Target, a PIN domain-containing protein from unclassified Acidobacteriota (possibly just one domain of it): MADASGGARGGNLCHEIYGLAAISLWEVAKKVRLEKLLLPKDLPGWFADALAPTIEVLPMTAQVVTDAMRLPEFPNRDPADELIVASARVHKLILVTTDAKLKDYHHARVHYFKPALRAKRT

Starting design, a 93-residue minibinder: QGASALAIFDDDDDEDLSNEEIVDRLEKDINEALKAIRKAKKEKAVFVTADAAFWLGVQIAAVQFDEDEDDENAKLTKRLRKLAKALKKEFEN

Modelled complex:
């Protein structure tokens, strides 16, 4: 139906896509394997529950990886952090983050919030 | 480690917080994440990252209390379920 048209249908649906860097899935799986994280069901089941239909998993493309290696003035060298920021930059997303080092990072569009649940001992 | 959302979750579980303090802090973090997401959606940006909210969902799922040990643990578990639903609702809209 051409009139189911991008106008009426697309207006709301186009605005509700959220990007999740693929590296975040790997990091959860790794922590479960290392027994640093215990989830209430197996990984495939948990991922199916956690990944709402509006969440698009952003792949680690050559473009994303290249941008990650070229992040100007990036405040740390954690590969996952680089890939998350590069994914946001390449896909023109606003990065919502708890990383205080990124609060004033002017080479991405950053919305920072301060986490209450943090390790005070480190 | 992922974005520093992992710093609030990862190997820093050796602090002696009460179960209620853990839930109180998760509630604050979820409320702040929802505020940040909603603020970003009002800008002209087309899309927003889900990584911080995803890790909060992981943190909620990882917190497991023995409900038989303490009636308060059952109440806290219900609060965690409510927080998980609030987070999911944001991504269903």
């Amino acid at each position: 139906m051409a009139d189911a048209s991008g106008g009426a249908r697309g207006g709301n649906l186009c605005h509700e896509i959220y990007g999740l860097a693929a590296i975040s899935l790997w990091e959860v799986a790794k922590k479960v394997r290392l027994e640093k994280l215990l989830l209430p069901k197996d990984l495939p089941g948990w991922f199916a529950d956690a990944l709402a239909p509006t969440i698009e998993v952003l792949p680690m493309t050559a473009q994303v990886v290249t941008d990650a290696m070229r992040l100007p003035e990036f405040p740390n060298r954690d590969p996952a952090d680089e890939l998350i920021v590069a994914s946001a930059r390449v896909h023109k997303l606003i990065l919502v983050t708890t990383d205080a080092k990124l609060k004033d990072y002017h080479h991405a569009r950053v919305h920072y919030f301060k986490p209450a649940l943090r390790a005070k001992r480190t | 480690q992922g974005a520093s959302a992992l710093a609030i979750f990862d190997d820093d579980d050796d602090e002696d917080l009460s179960n209620e303090e853990i839930v109180d802090r998760l509630e604050k973090d979820i409320n702040e994440a929802l505020k940040a997401i909603r603020k970003a959606k009002k800008e002209k940006a087309v899309f927003v990252t889900a990584d911080a909210a995803f890790w909060l969902g992981v943190q909620i799922a990882a917190v497991q209390f023995d409900e038989d040990e303490d009636d308060e643990n059952a109440k806290l578990t219900k609060r965690l379920r409510k927080l998980a639903k609030a987070l999911k609702k944001e991504f269903e809209n």

The site spans the target's strands around I17 to A21 and I94 to V96, a helical patch including V28 and W46, and a tail running from F113 to K120. The binder lays its short strand against the target's strands, helix 3 on the patch and helix 2 along the tail. Plausible as they may seem, all structures and binding effects here are computed, not measured. Every swap is in the binder, and each mutant is made from, and compared with, the best design so far.

Problem: How does a mutant with D29A and E43Q, both in helix 2, compare with the starting design?

Solution: It ranks lower. Binder D29 hydrogen-bonds to the backbone of target A116 and L117 and rests against P115 and A116; alanine keeps only the contact with A116. Binder E43 has a salt bridge to target R109, a hydrogen bond to H111 and packing on I94, which glutamine trades for a hydrogen bond to R109. Binder R25 also loses its bond to the target's tail. Weaker polar anchoring is a likely cause, though either swap could be responsible.

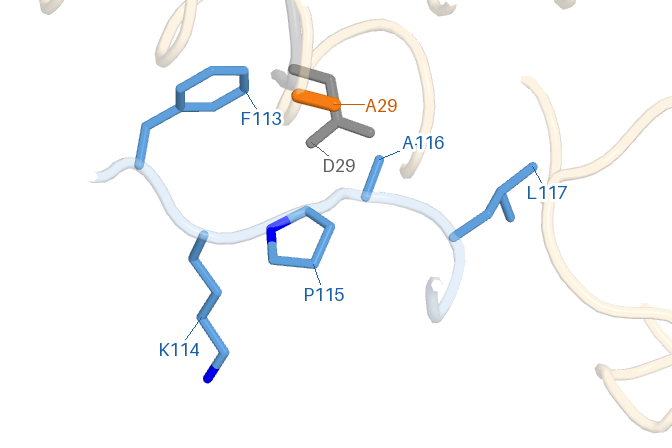
D29A beside target P115, A116 and L117, with the old side chain in gray, the new one in orange and target residues in blue. Here and below, any dashes link polar atoms that lie close in one sampled model; some don't hold up in repeat predictions, and the text doesn't count them.

Problem: What happens with E43K in helix 2 and Q64E in the loop after helix 3?

Solution: The pair is predicted to be neutral. Lysine gives up the contacts of E43 and puts a positive charge near target R109, while E64 loses the glutamine's hydrogen bond to the backbone of target L38. New packing by binder K41 and V46 may compensate. The salt bridge seems dispensable, which casts suspicion on D29A in the previous mutant without proving the case.

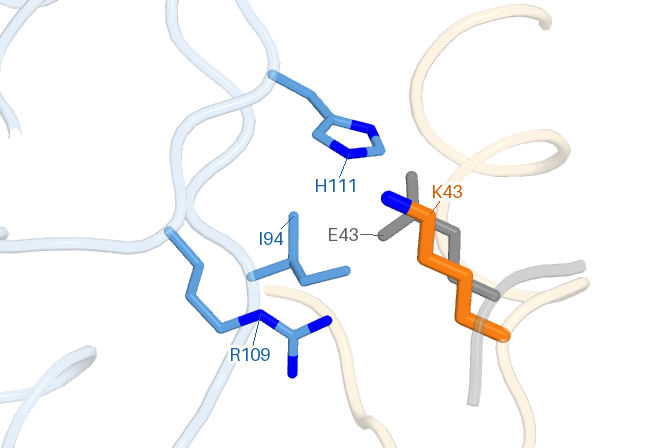
E43K with target I94, R109 and H111.

Problem: What does K44N do, in the loop between helix 2 and the strand?

Solution: Predicted affinity is higher, and this becomes the best design so far. Neither lysine nor asparagine keeps a steady target contact in this comparison. Elsewhere, binder D13 gains a salt bridge to target R118, and binder I8 leaves target L117. Removing a positive charge or changing the loop's preferred shape might help, but the local contacts do not explain the gain.

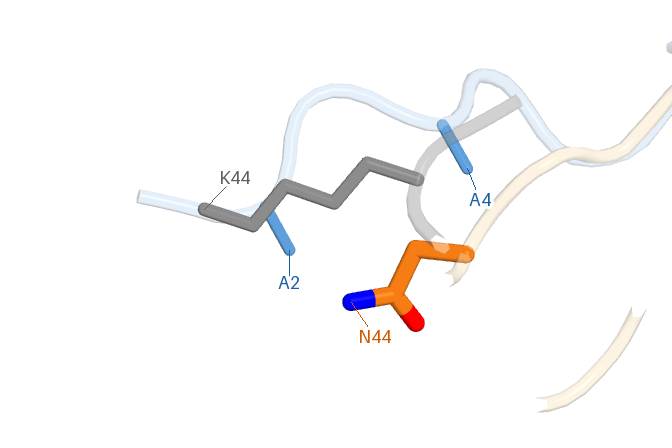
K44N with target A2 and A4.

Problem: How does the design respond to D14Y, in the loop after helix 1, together with A52I in helix 3?

Solution: Its rank hardly moves. Y14 settles against target L117, which the aspartate only grazes, and I52 meets the same target residues as alanine, V96 and F113. Meanwhile, binder I37 loses target V96 and binder D51 loses target I84, so the added bulk may simply exchange one contact for another.

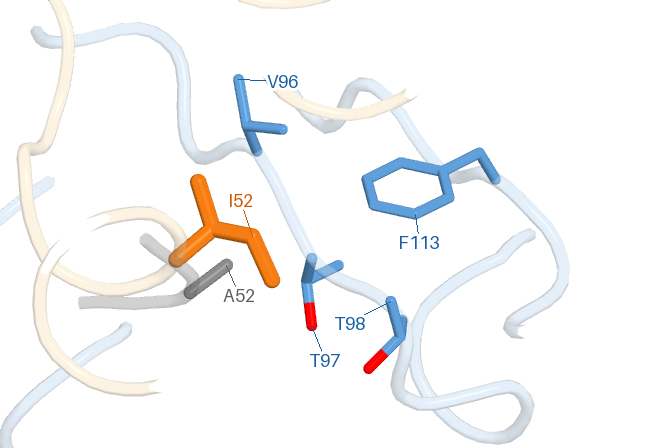
A52I with target V96, T97, T98 and F113.

Problem: What comes of V48W in the strand and D51Y in helix 3?

Solution: The mutant comes out far behind in the prediction. Binder V48 pairs its backbone with target I17 and G19. Binder D51 fits against target L20 and I84, hydrogen-bonding to S24 and the backbone of A21. With both swaps, no reliable bound arrangement emerges, so new contacts cannot be described. Large rings probably overfill this close-fitting region, but the blame cannot be divided between them.

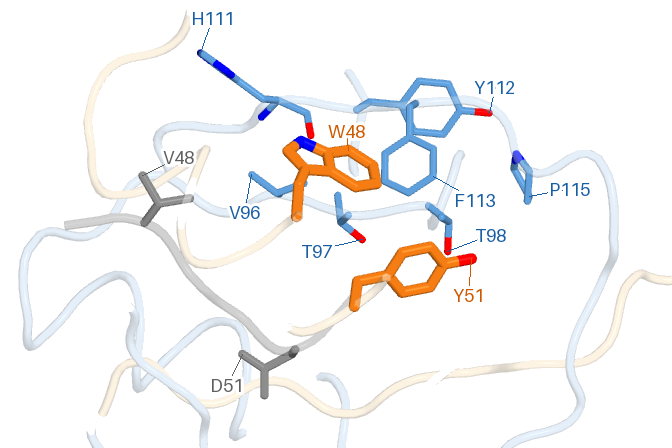
V48W and D51Y laid onto the earlier design's pose, with target residues including V96, T97, H111 and F113.

Problem: How do V46G, just before the strand, and N93Q, at the binder's C-terminus, fare together?

Solution: They are predicted to be beneficial, and both are carried forward alongside K44N. Valine leans on target G7, whereas glycine forms a backbone hydrogen bond with target I17, extending the strand pairing. Its flexibility may let the chain approach more closely. Binder A50 also gains packing on target Y18, although the D13 salt bridge disappears. Position 93 only brushes the target before and after, so V46G is the more tempting explanation, but it is not tested alone.

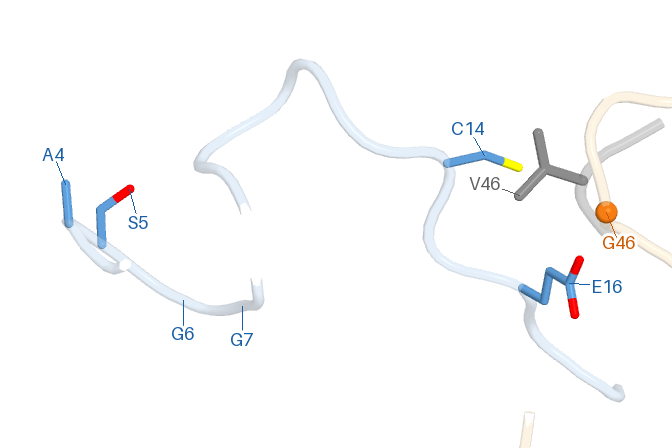
V46G with target G6, G7, C14 and E16.

Problem: What is the effect of F47Y in the binder's strand?

Solution: Predicted affinity is essentially unchanged. Tyrosine, like phenylalanine, packs against target I17 and L93 and pairs its backbone with I94. The ring appears to do the same job with or without a hydroxyl.

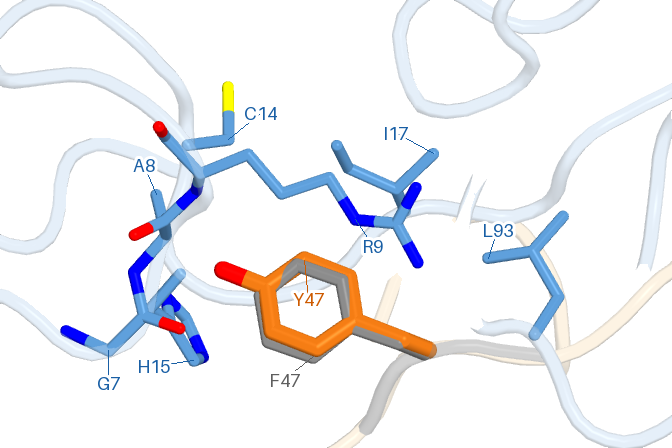
F47Y with target H15, I17 and L93.

Problem: Where does a mutant with the loop swaps D14Y and D68E rank?

Solution: It is about level with the best design so far. Binder D14 only skims target R118, and this time tyrosine finds no lasting partner. Position 68 has no steady target contact with either acid. Both positions seem peripheral to the interface.

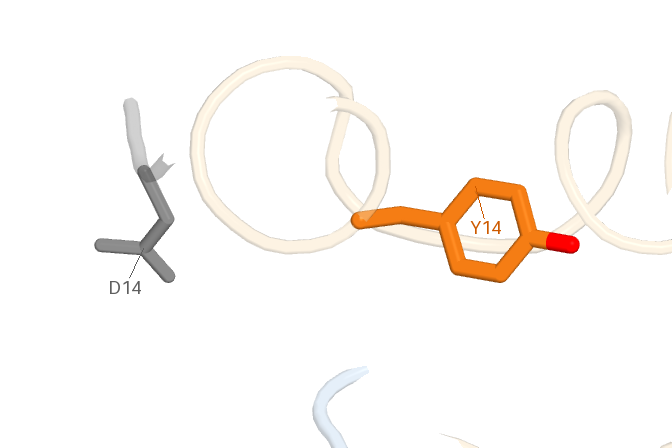
D14Y with the old binder laid onto the new pose and no target residue near enough to draw.

Problem: What follows from S4N in helix 1 and A61S in helix 3?

Solution: The prediction barely changes. Position 4 loses a glancing contact with target L38. Serine at 61 preserves alanine's packing on target P40 and W46 and adds a hydrogen bond to W46, yet the pair brings no net gain.

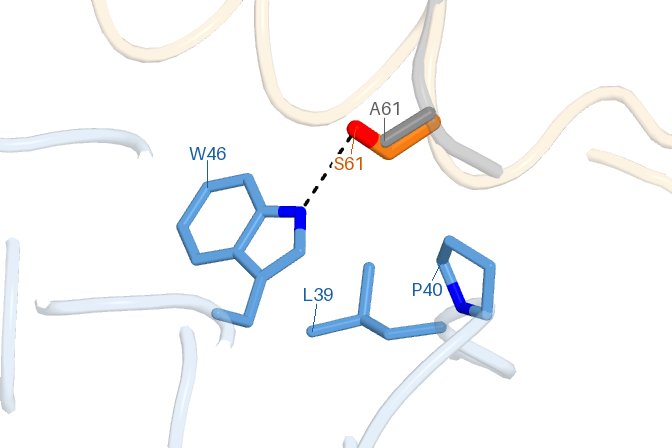
A61S with target L39, P40 and W46.

Problem: How does the prediction treat D51E in helix 3 combined with Q64F in the following loop?

Solution: The mutant ranks about the same. Glutamate reproduces the aspartate's packing on target L20 and I84 and its hydrogen bonds to A21 and S24, so this spot apparently accommodates a slightly longer acid. F64 loses the bond to target L38 and finds nothing steady in its place. As with Q64E, that bond looks expendable.

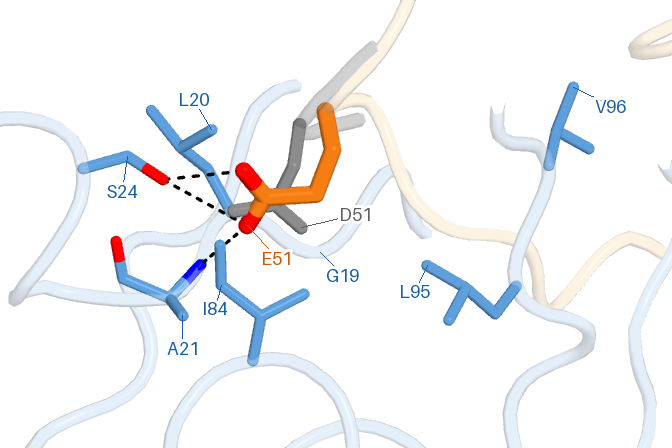
D51E with target L20, A21, S24 and I84.

Problem: What do A40V in helix 2 and F91H in helix 4 do?

Solution: Predicted affinity is much lower. V40 still contacts target I94 and H111, and H91 keeps the packing on target Y18 and I55 and the backbone bond to T54. Near position 40, however, binder I37 loses target V96, while binder E43 and N44 lose hydrogen bonds to target H111 and the K92 backbone, respectively. A few contacts form elsewhere. Branched valine may push helix 2 away, or polar histidine may suit a hydrophobic patch poorly; this mutant cannot separate the two.

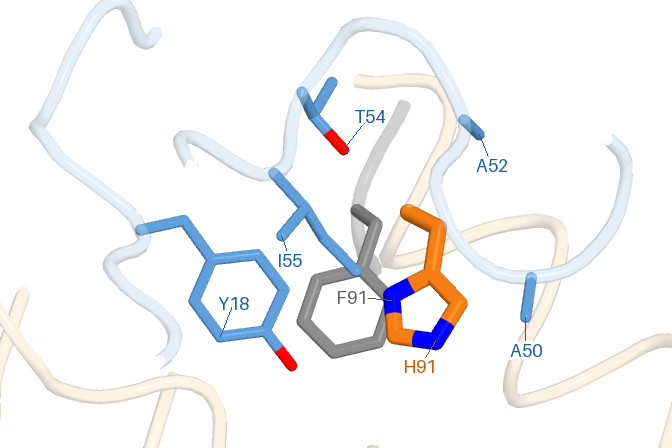
F91H with target Y18, T54 and I55.

Problem: How does a mutant carrying A7E in helix 1 and E32M in helix 2 fare?

Solution: It comes out about even in the prediction. Position 7 goes from no steady contact to fleeting ones with target K36, R118, A119 and K120, forming no salt bridge despite the positive charges. Methionine at 32 lies against target F113 as glutamate does, suggesting that this contact needs a carbon chain more than a charge.

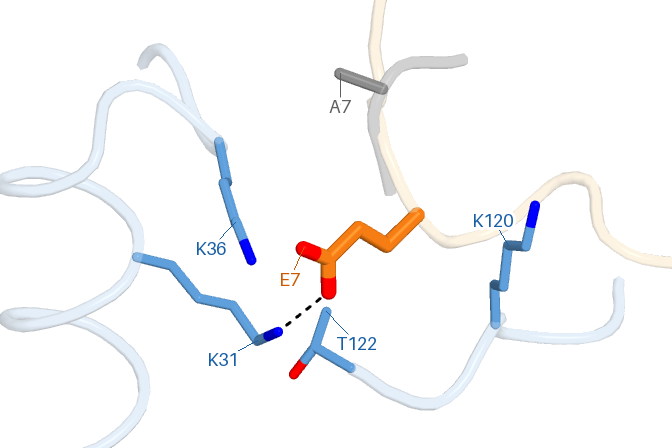
A7E with the old binder laid onto the new pose, showing target K31, K36, K120 and T122.

Problem: What does Q93H do at the binder's C-terminus?

Solution: It is predicted to be neutral. Glutamine only just reaches target E16, and histidine has no steady partner. This indifference fits the idea that V46G drives the earlier gain.

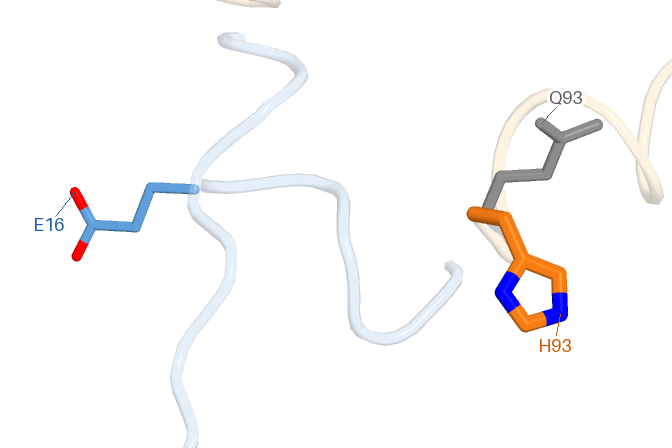
Q93H with target E16.

Problem: What is the result of G46Y, at the entrance to the binder's strand?

Solution: The swap is predicted to be deleterious. Tyrosine retains the backbone bond to target I17, but its neighbours suffer: binder N44 loses a hydrogen bond to target R109, and binder V48 loses its backbone bond to I17 and its packing on Y18. Since glycine also outranks the valine design, a side chain here may hinder the fit of the surrounding loop and strand.

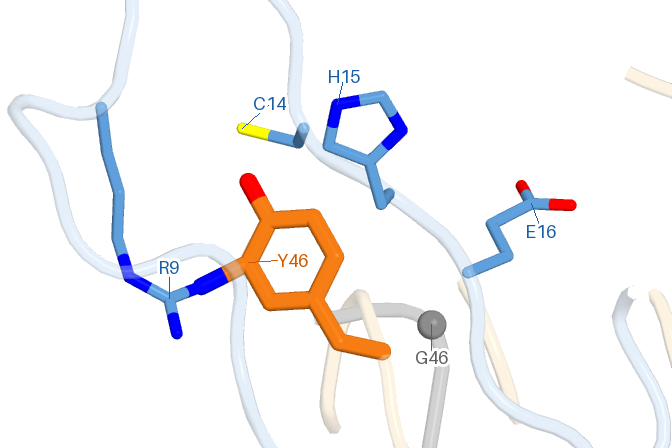
G46Y with target R9, C14, H15 and E16.

Problem: What does A61S in helix 3 do by itself?

Solution: The rank stays about where it is. Serine again packs on target P40 and W46 and hydrogen-bonds to W46. The new bond may merely repay the cost of taking a hydroxyl out of water.

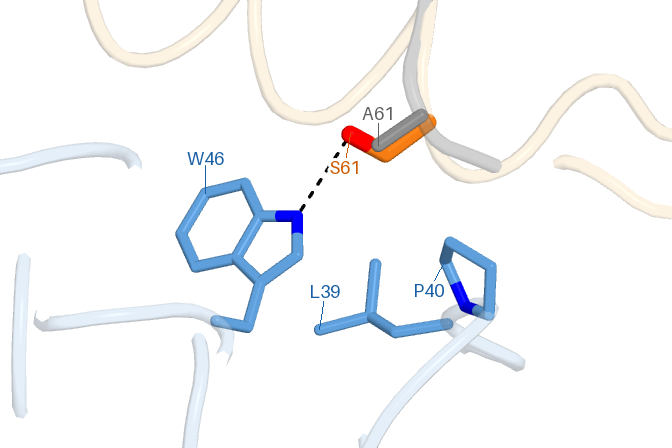
A61S alone, with target L39, P40 and W46.

Problem: How do A7S in helix 1 and R25E in helix 2 affect the design?

Solution: Predicted affinity stays much the same. Neither residue at 7 holds on to the target. E25 loses the arginine's hydrogen bond to the backbone of target A116 but still packs on A116 and L117. Neither that bond nor the positive charge seems essential.

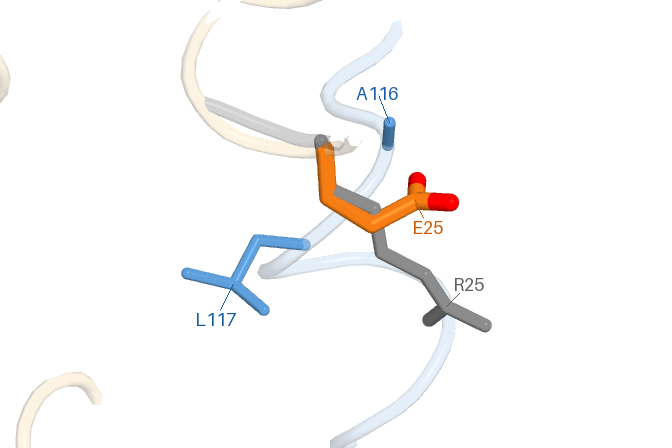
R25E with target A116 and L117.

The best design overall carries K44N, V46G and N93Q. It ranks far higher than the start, and its interface is predicted with confidence: QGASALAIFDDDDDEDLSNEEIVDRLEKDINEALKAIRKAKKENAGFVTADAAFWLGVQIAAVQFDEDEDDENAKLTKRLRKLAKALKKEFEQ

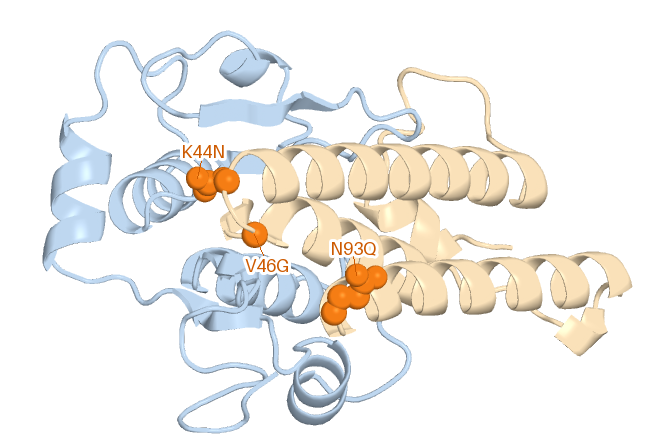
The whole final complex, with the target in pale blue, the binder in pale orange and the side chains that differ from the start as orange spheres.

The predictions favor a binder whose positions 46 to 50 pair closely, backbone to backbone, with target I17, G19 and I94. They prefer asparagine at 44, which in the final model bonds to target R109 and the K92 backbone, and glycine at 46. Phenylalanine or tyrosine suits 47, and either acid suits 51, facing target A21 and S24. Binder F54, W55 and V58 cover the hydrophobic patch around target V28 and W46, though no mutant tests them.

On the evidence of paired swaps, the predictions also favor keeping D29 against the backbone of the target's tail, a small A40 against target I94 and H111, a compact V48, and a hydrophobic F91 against target Y18 and I55. They argue against tyrosine at 46 and against large rings at 48 and 51 together. The swaps tried at 4, 7, 14, 25, 32, 61, 64 and 68 bring little change, so a close fit at the centre appears to matter more than extra contacts at the rim.